Mutating a minibinder against a bacterial cytoplasmic protein

A proline sits in a loop at the edge of a mostly helical patch on the target, a bacterial cytoplasmic protein. Facing that patch is a three-helix binder of 66 residues. Structures and outcomes alike are computed, not measured, with each mutation's effect inferred from how a model scores the predicted interface.

Target: MEQAEKTGKKVVLFAFRGDVSCFVHVLLNAIDYREKGYEAKVVLEGEATKLVAQLAKADNPMHALFEKTKALGLFAGVCRACSHVLGSQEACVAEGMVLLDDMHGHPGMARYSEEGYSILIF

Starting binder: SENHLSKREQEILADAMLKFGKEWRRDPRSDRDGIRRRFVAWVMRKHGVSEAEADKIWRFFVKYMQ

Structure prediction before any mutation:
């Protein structure tokens, strides 16, 4: 399927939950927004940062979906503070994730609002 | 095996999730049998796999679309 013309619309999806099924919906929506011409970004927060190690494993059934999302350049990054505290940071860095820390070690939402993004929280 | 997806099967599942994910709803009014029939037929046609393999992909779809 060819990607639609860019719409000028921007969306950022913040994933907080460590539930794989919830995270799958984040990835599917991010890809769908991109296919519809949106500038879409995914930010991993909290317990969702722990899913990176799980989905990075080649035998994980969601591995191909995770790799597709990454190949499309949709991951803005992961929370530096949360990934450090939860012990998920090394796996996130190993997968090429940017560590976001513009709001006292966390990725700020207000910065995205000021840049015209719609913010979706999962 | 029944509990493992090959790399190709993972790619088929991802493709199917993108195709059918919007149609899938976790509620009592969902036409799951109708969605399943369209899903299996679509996977077989698009990816050239057997009905048994398409049914396997469907089971993973249901599991991860909770």
């Amino acid at each position: 399927m060819e990607q639609a013309e860019k719409t000028g619309k921007k969306v950022v999806l913040f994933a907080f939950r460590g539930d794989v099924s919830c995270f799958v919906h984040v990835l599917l929506n991010a890809i769908d927004y991109r296919e519809k011409g949106y500038e879409a970004k995914v930010v991993l927060e909290g317990e969702a940062t722990k899913l990176v190690a799980q989905l990075a494993k080649a035998d994980n059934p969601m591995h191909a979906l995770f790799e597709k999302t990454k190949a499309l350049g949709l991951f803005a990054g992961v929370c530096r503070a949360c990934s450090h505290v939860l012990g998920s940071q090394e796996a996130c860095v190993a997968e090429g994730m940017v560590l976001l820390d513009d709001m006292h070690g966390h990725p700020g939402m207000a910065r995205y609002s000021e840049e015209g993004y719609s913010i979706l929280i999962f | 095996s029944e509990n493992h997806l090959s790399k190709r099967e993972q790619e088929i599942l991802a493709d199917a999730m993108l195709k059918f994910g919007k149609e899938w709803r976790r509620d009592p009014r969902s036409d799951r049998d109708g969605i399943r029939r369209r899903f299996v037929a679509w996977v077989m046609r698009k990816h050239g796999v057997s009905e048994a393999e398409a049914d396997k992909i469907w089971r993973f779809f249901v599991k991860y679309m909770q």

Every mutation is in the binder. Each trial is made on, and compared with, the best design so far, called the incumbent.

1. What does D33E do, given that Asp33 in helix 2 has no steady contact with the target? Prediction: The score is essentially unchanged, and the starting design remains the incumbent. Glu33 makes no lasting contact either, so the longer acid probably goes unnoticed.

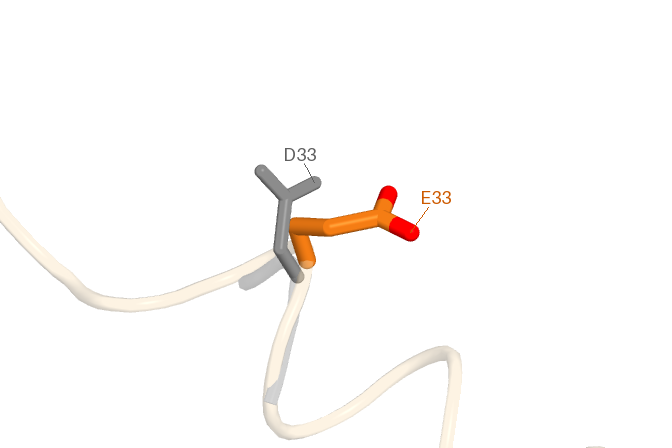
D33E, with no target residue near enough to draw; close-ups show old side chains gray, new ones orange and target residues blue. Throughout, dashed lines are the polar contacts of just the one model drawn; the text goes by what most predictions agree on, which may be fewer bonds.

2. How do H4K and A14F fare together? Loop residue His4 grazes target Asp59, and Ala14 in helix 1 rests against target Leu65. Prediction: The variant is far inferior by the score, with no reliable binding pose. A phenyl ring may overfill the alanine's space, though H4K could share the blame.

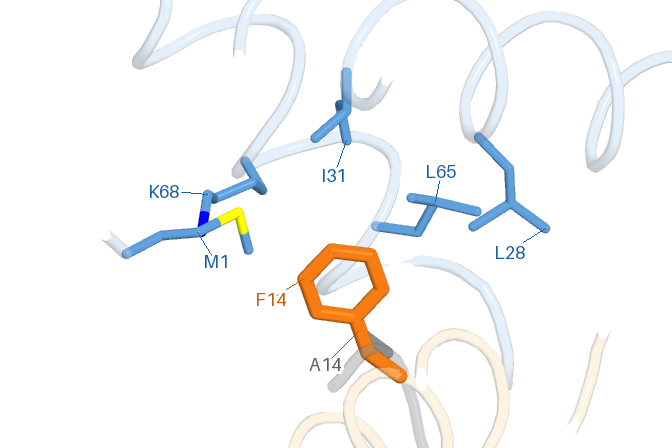
A14F with target Leu28, Ile31, Leu65 and Lys68.

3. What follows from R25E, a charge reversal at a helix 1 arginine without steady target contact? Prediction: The variant ties with the incumbent and is not kept. Glu25 lies against target His25 and hydrogen-bonds to it, but an exposed bond may gain little over bonding to water.

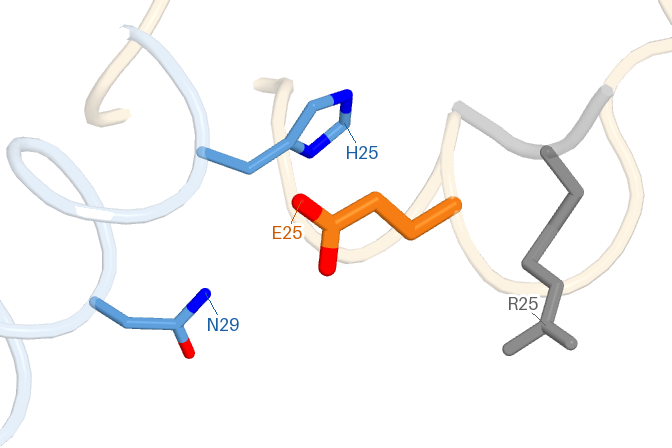
R25E with target His25 and Asn29.

4. Does K63Q matter, where Lys63 of helix 3 only brushes target Ser21? Prediction: The score hardly moves, and the incumbent stays. Gln63 brushes the same serine, suggesting that the charge contributes little here.

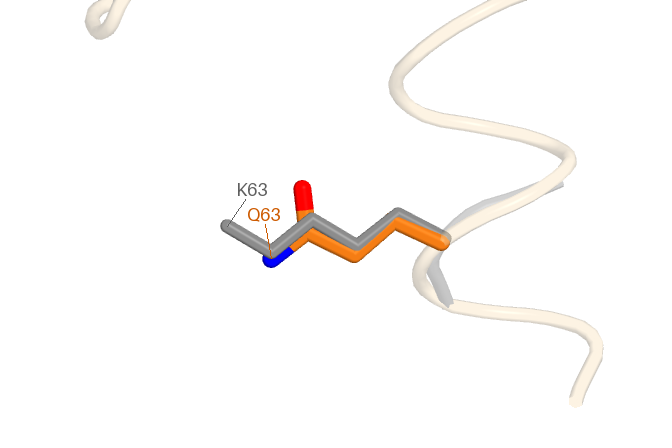
K63Q, with no target residue near enough to draw.

5. What comes of E11V with M17F in helix 1? Glu11 grazes target Ala64, while Met17 nestles among target Val24, Leu28 and Met62. Prediction: By the score this pair is far inferior, and no dependable pose emerges. A rigid ring may not fit where flexible methionine does, but the two mutations are not separated.

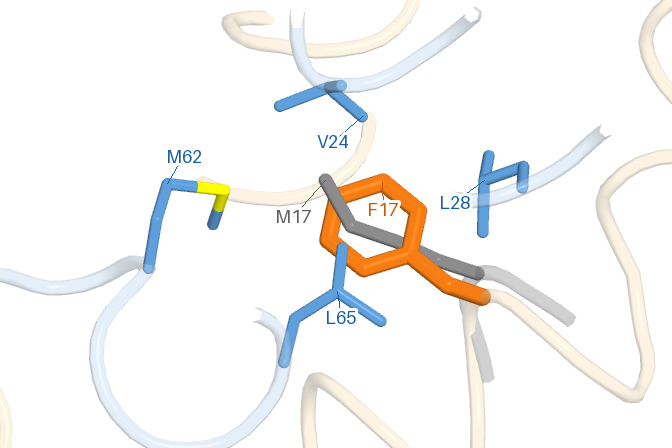
M17F with target Val24, Leu28, Met62 and Leu65.

6. What if R25E and D33E are combined, replacing two residues that lack steady target contacts? Prediction: The result is level with the incumbent, which stays. Glu25 again bonds to target His25 and Glu33 makes no stable contact, much as each does alone.

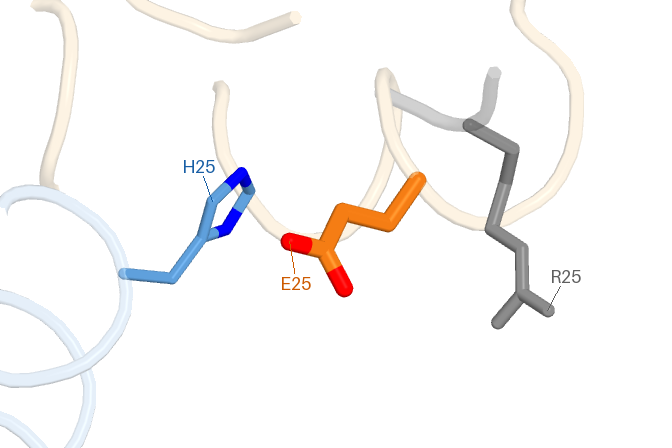
R25E with target His25.

7. How does E11M fare alone, at the glutamate that skims target Ala64? Prediction: It is inferior by the score and is dropped. Met11 skims the same alanine, so the contacts do not explain the loss. This largely exposed position may prefer a polar side chain.

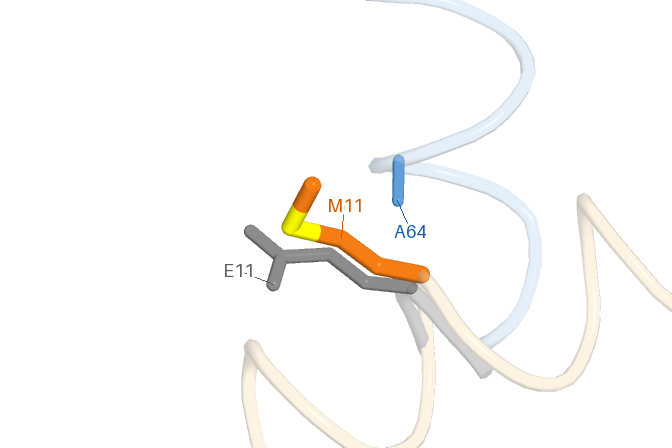
E11M with target Ala64.

8. What happens with E11M, L13Y and Y64F? Glu11 grazes target Ala64, Leu13 in helix 1 meets target Met62, and Tyr64 in helix 3 covers target Val20, Pro61 and Met62. Prediction: The trio is far inferior by the score and has no credible pose. E11M is costly alone, and crowding by Tyr13 or loss of the Tyr64 hydroxyl may add to that.

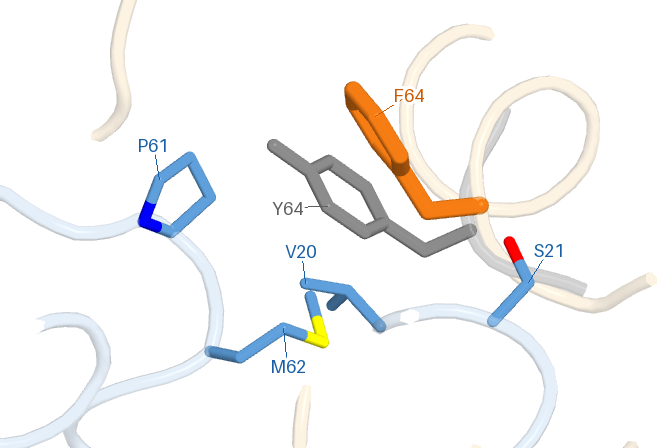
Y64F overlaid on the earlier design's pose, with target Val20, Ser21, Pro61 and Met62.

9. What of L18A, K63A and Y64Q? Leu18 in helix 1 contacts target Leu28, Ile31 and Lys68, Lys63 brushes target Ser21, and Tyr64 lies over target Val20, Pro61 and Met62. Prediction: The score marks this variant as far inferior, and the model cannot place it with confidence. Removing two large side chains from a nonpolar surface is the likely cause, though neither change is isolated.

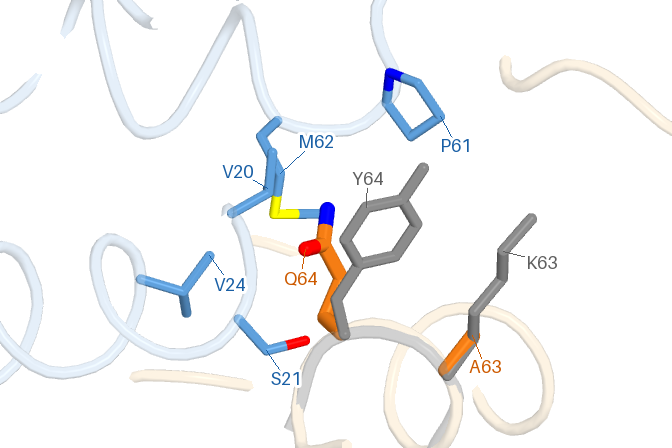
Y64Q and K63A overlaid on the earlier design's pose, with target Val20, Ser21, Val24, Pro61 and Met62.

10. What do P28G and R29K do at the end of helix 1, where neither original residue holds a target contact? Prediction: They leave the score about where it was and are not kept. Neither replacement engages the target. Binder Lys22 loses both its salt bridge to target Asp32 and its proximity to like-charged target Lys36, effects that may be small or may cancel.

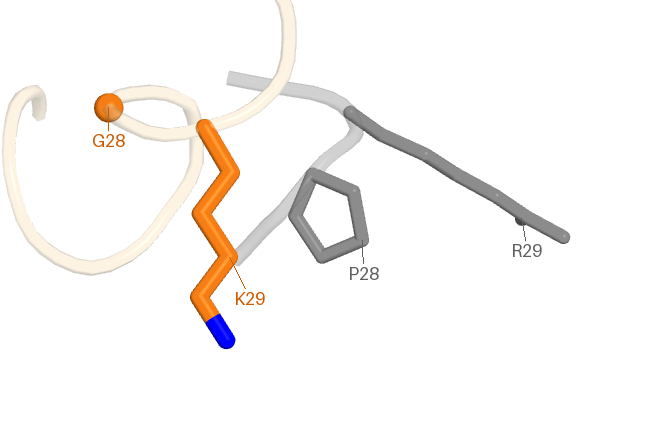
P28G and R29K, with the old binder overlaid on the new pose and no target residue near enough to draw.

11. How do F60E and Q66H fare? Phe60 in helix 3 leans on target Pro61, and terminal Gln66 grazes target Ser21 and His25. Prediction: The pair proves far inferior by the score. His66 hydrogen-bonds to target Ser21, but Glu60 scarcely reaches the proline. Losing the aromatic ring's contact probably outweighs the new bond.

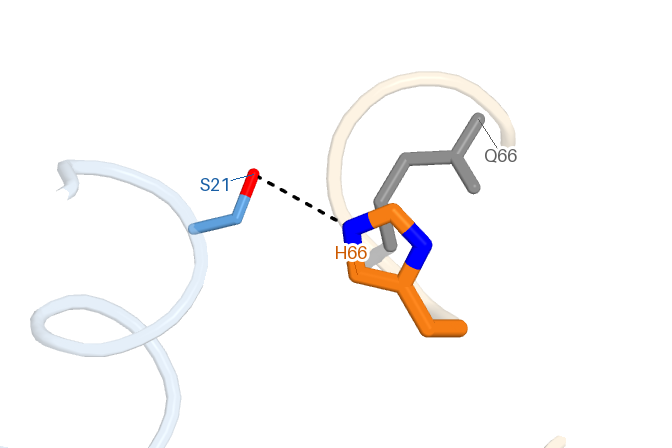
Q66H with target Ser21.

12. What results from Q10N, M17D and Y64Q? Gln10 in helix 1 touches target Pro61 and hydrogen-bonds to the backbone of target Ala58 and Asn60. Met17 and Tyr64 together cover target Val20, Val24, Leu28, Pro61 and Met62. Prediction: This design is far inferior by the score, and its pose is unresolved. Asparagine may be too short to reach the backbone, aspartate would bury a charge, and glutamine lacks the ring. Any of these could be responsible.

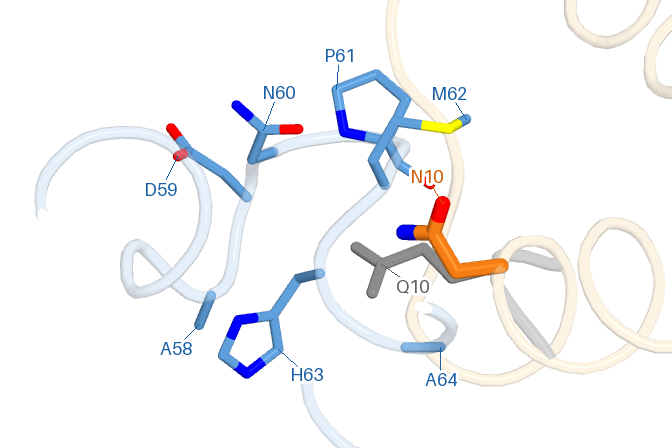
Q10N overlaid on the earlier design's pose, with the target's stretch from Ala58 to Ala64.

13. What about A14V with W42Y? Ala14 sits against target Leu65, and Trp42 in helix 2 has no steady target contact. Prediction: The variant is superior by the score and becomes the incumbent, carrying both mutations. Val14 touches target Ala64 and Leu65, while Tyr42 stays off the interface. Binder Met17 trades target Val24 for Leu65, and binder Leu18 loses target Lys68. The gain could reflect this repacking or an effect of Tyr42 on the fold.

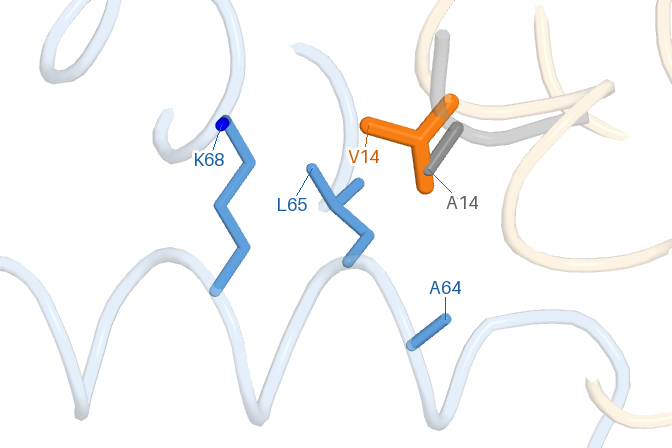
A14V with target Ala64, Leu65 and Lys68.

14. What does G21F do, at a helix 1 glycine with no steady target contact? Prediction: Superior by the score, it is carried forward in the new incumbent. Phe21 lies against target Leu28, Asn29 and Asp32. The ring probably fills vacant space, and replacing glycine may also steady the helix.

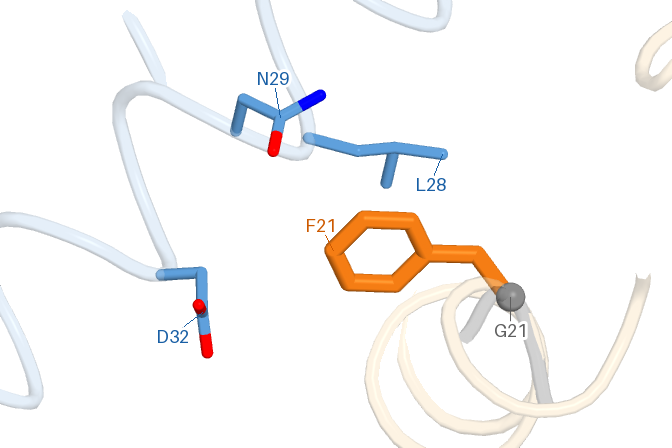
G21F with target Leu28, Asn29 and Asp32.

15. How do V14I and L18A fare? Val14 touches target Ala64 and Leu65, and Leu18's partners include target Leu28 and Ile31. Prediction: The result is far inferior by the score, with no trustworthy pose. Both variants containing L18A fare this way, which points to lost leucine packing, though isoleucine may also crowd position 14.

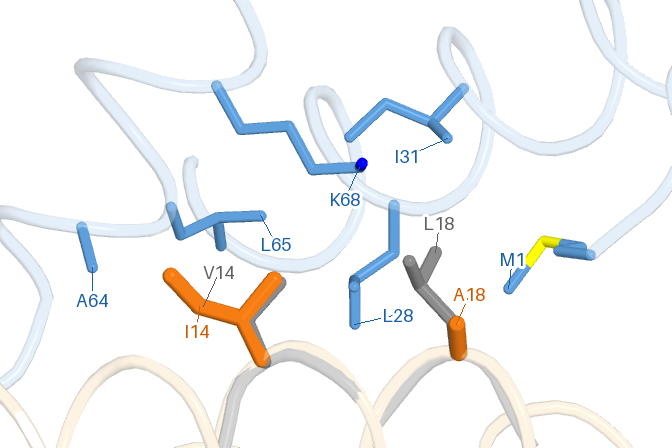
V14I and L18A overlaid on the earlier design's pose, with target Leu28, Ile31, Ala64, Leu65 and Lys68.

16. What follows from V14A, R25E and P28G? Val14 contacts target Ala64 and Leu65, while binder Arg25 and Pro28 have no steady target partners. Prediction: The combination is superior by the score, and all three pass into the incumbent. Of those two target residues, Ala14 keeps only Leu65, and binder Met17 returns from Leu65 to target Val24. Glu25 grazes target His25 and Asn29, and Gly28 makes no steady contact. Alanine may let the helix seat better now that Phe21 is present, but no single mutation can be credited.

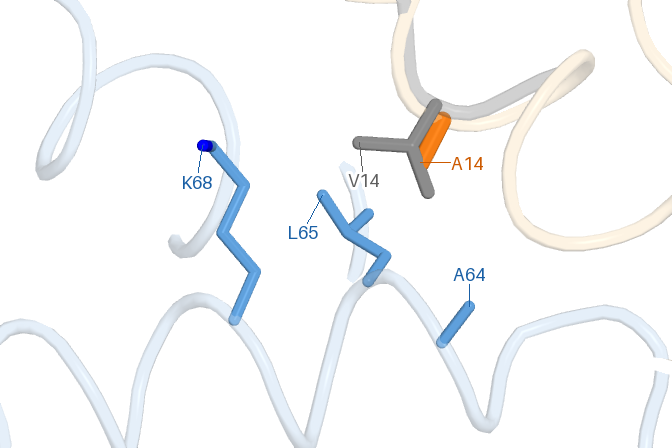
V14A with target Ala64, Leu65 and Lys68.

17. What does F60L do, where Phe60 rests on target Pro61? Prediction: It is inferior by the score, so the incumbent stands. Leu60 holds no steady contact, and although binder Leu13 now reaches the proline, binder Met17 loses target Val24. As with Glu60, the likely problem is the missing aromatic face, which stacks well against proline.

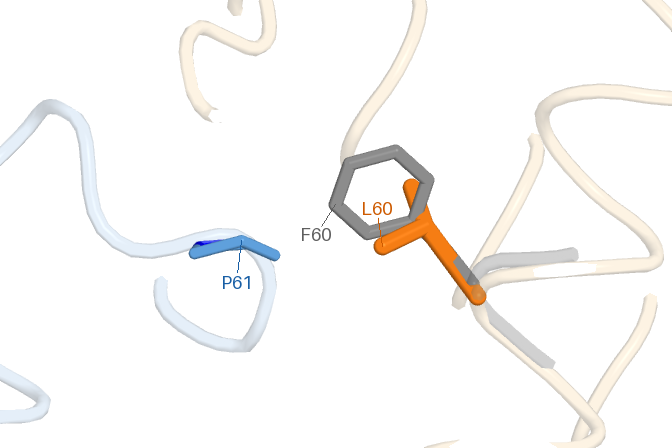
F60L with target Pro61.

The best design overall comes from trial 16 and carries G21F, R25E, P28G and W42Y. It is far superior to the start by the score, and its interface is predicted with confidence.

Final binder: SENHLSKREQEILADAMLKFFKEWERDGRSDRDGIRRRFVAYVMRKHGVSEAEADKIWRFFVKYMQ

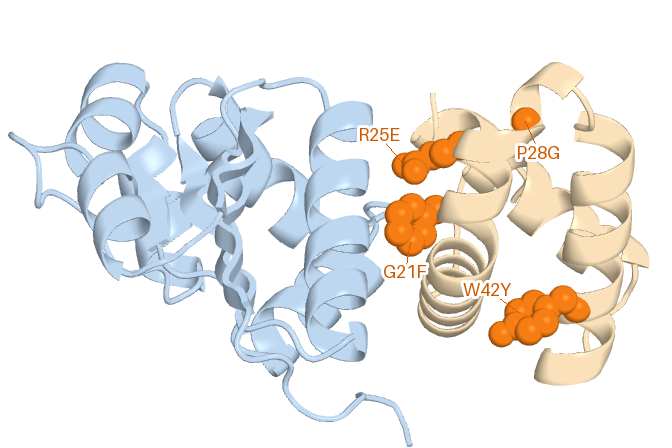
The final complex, with the target pale blue, the binder pale orange and side chains that differ from the start as orange spheres.

The predictions favor a binder that covers the target's Pro61 loop and the neighboring nonpolar helical surface. Binder Leu5, Phe60 and Tyr64 surround the proline, and Gln10 hydrogen-bonds to the nearby target backbone. Binder Leu13, Met17, Leu18 and Met65 supply aliphatic contacts across target Val24, Leu28, Ile31 and Met62. The clearest single-mutation evidence favors phenylalanine at binder positions 21 and 60 and glutamate over methionine at 11. Position 14 appears to suit a small side chain, alanine or valine.

On the weaker evidence of combined mutations, the predictions disfavor bulk at binder position 14, a ring or charge at 17, a shortened side chain at 18 and a small polar replacement for Tyr64. Extra hydrogen bonds at the rim bring no evident gain in the model, whereas added packing beside target Leu28 does.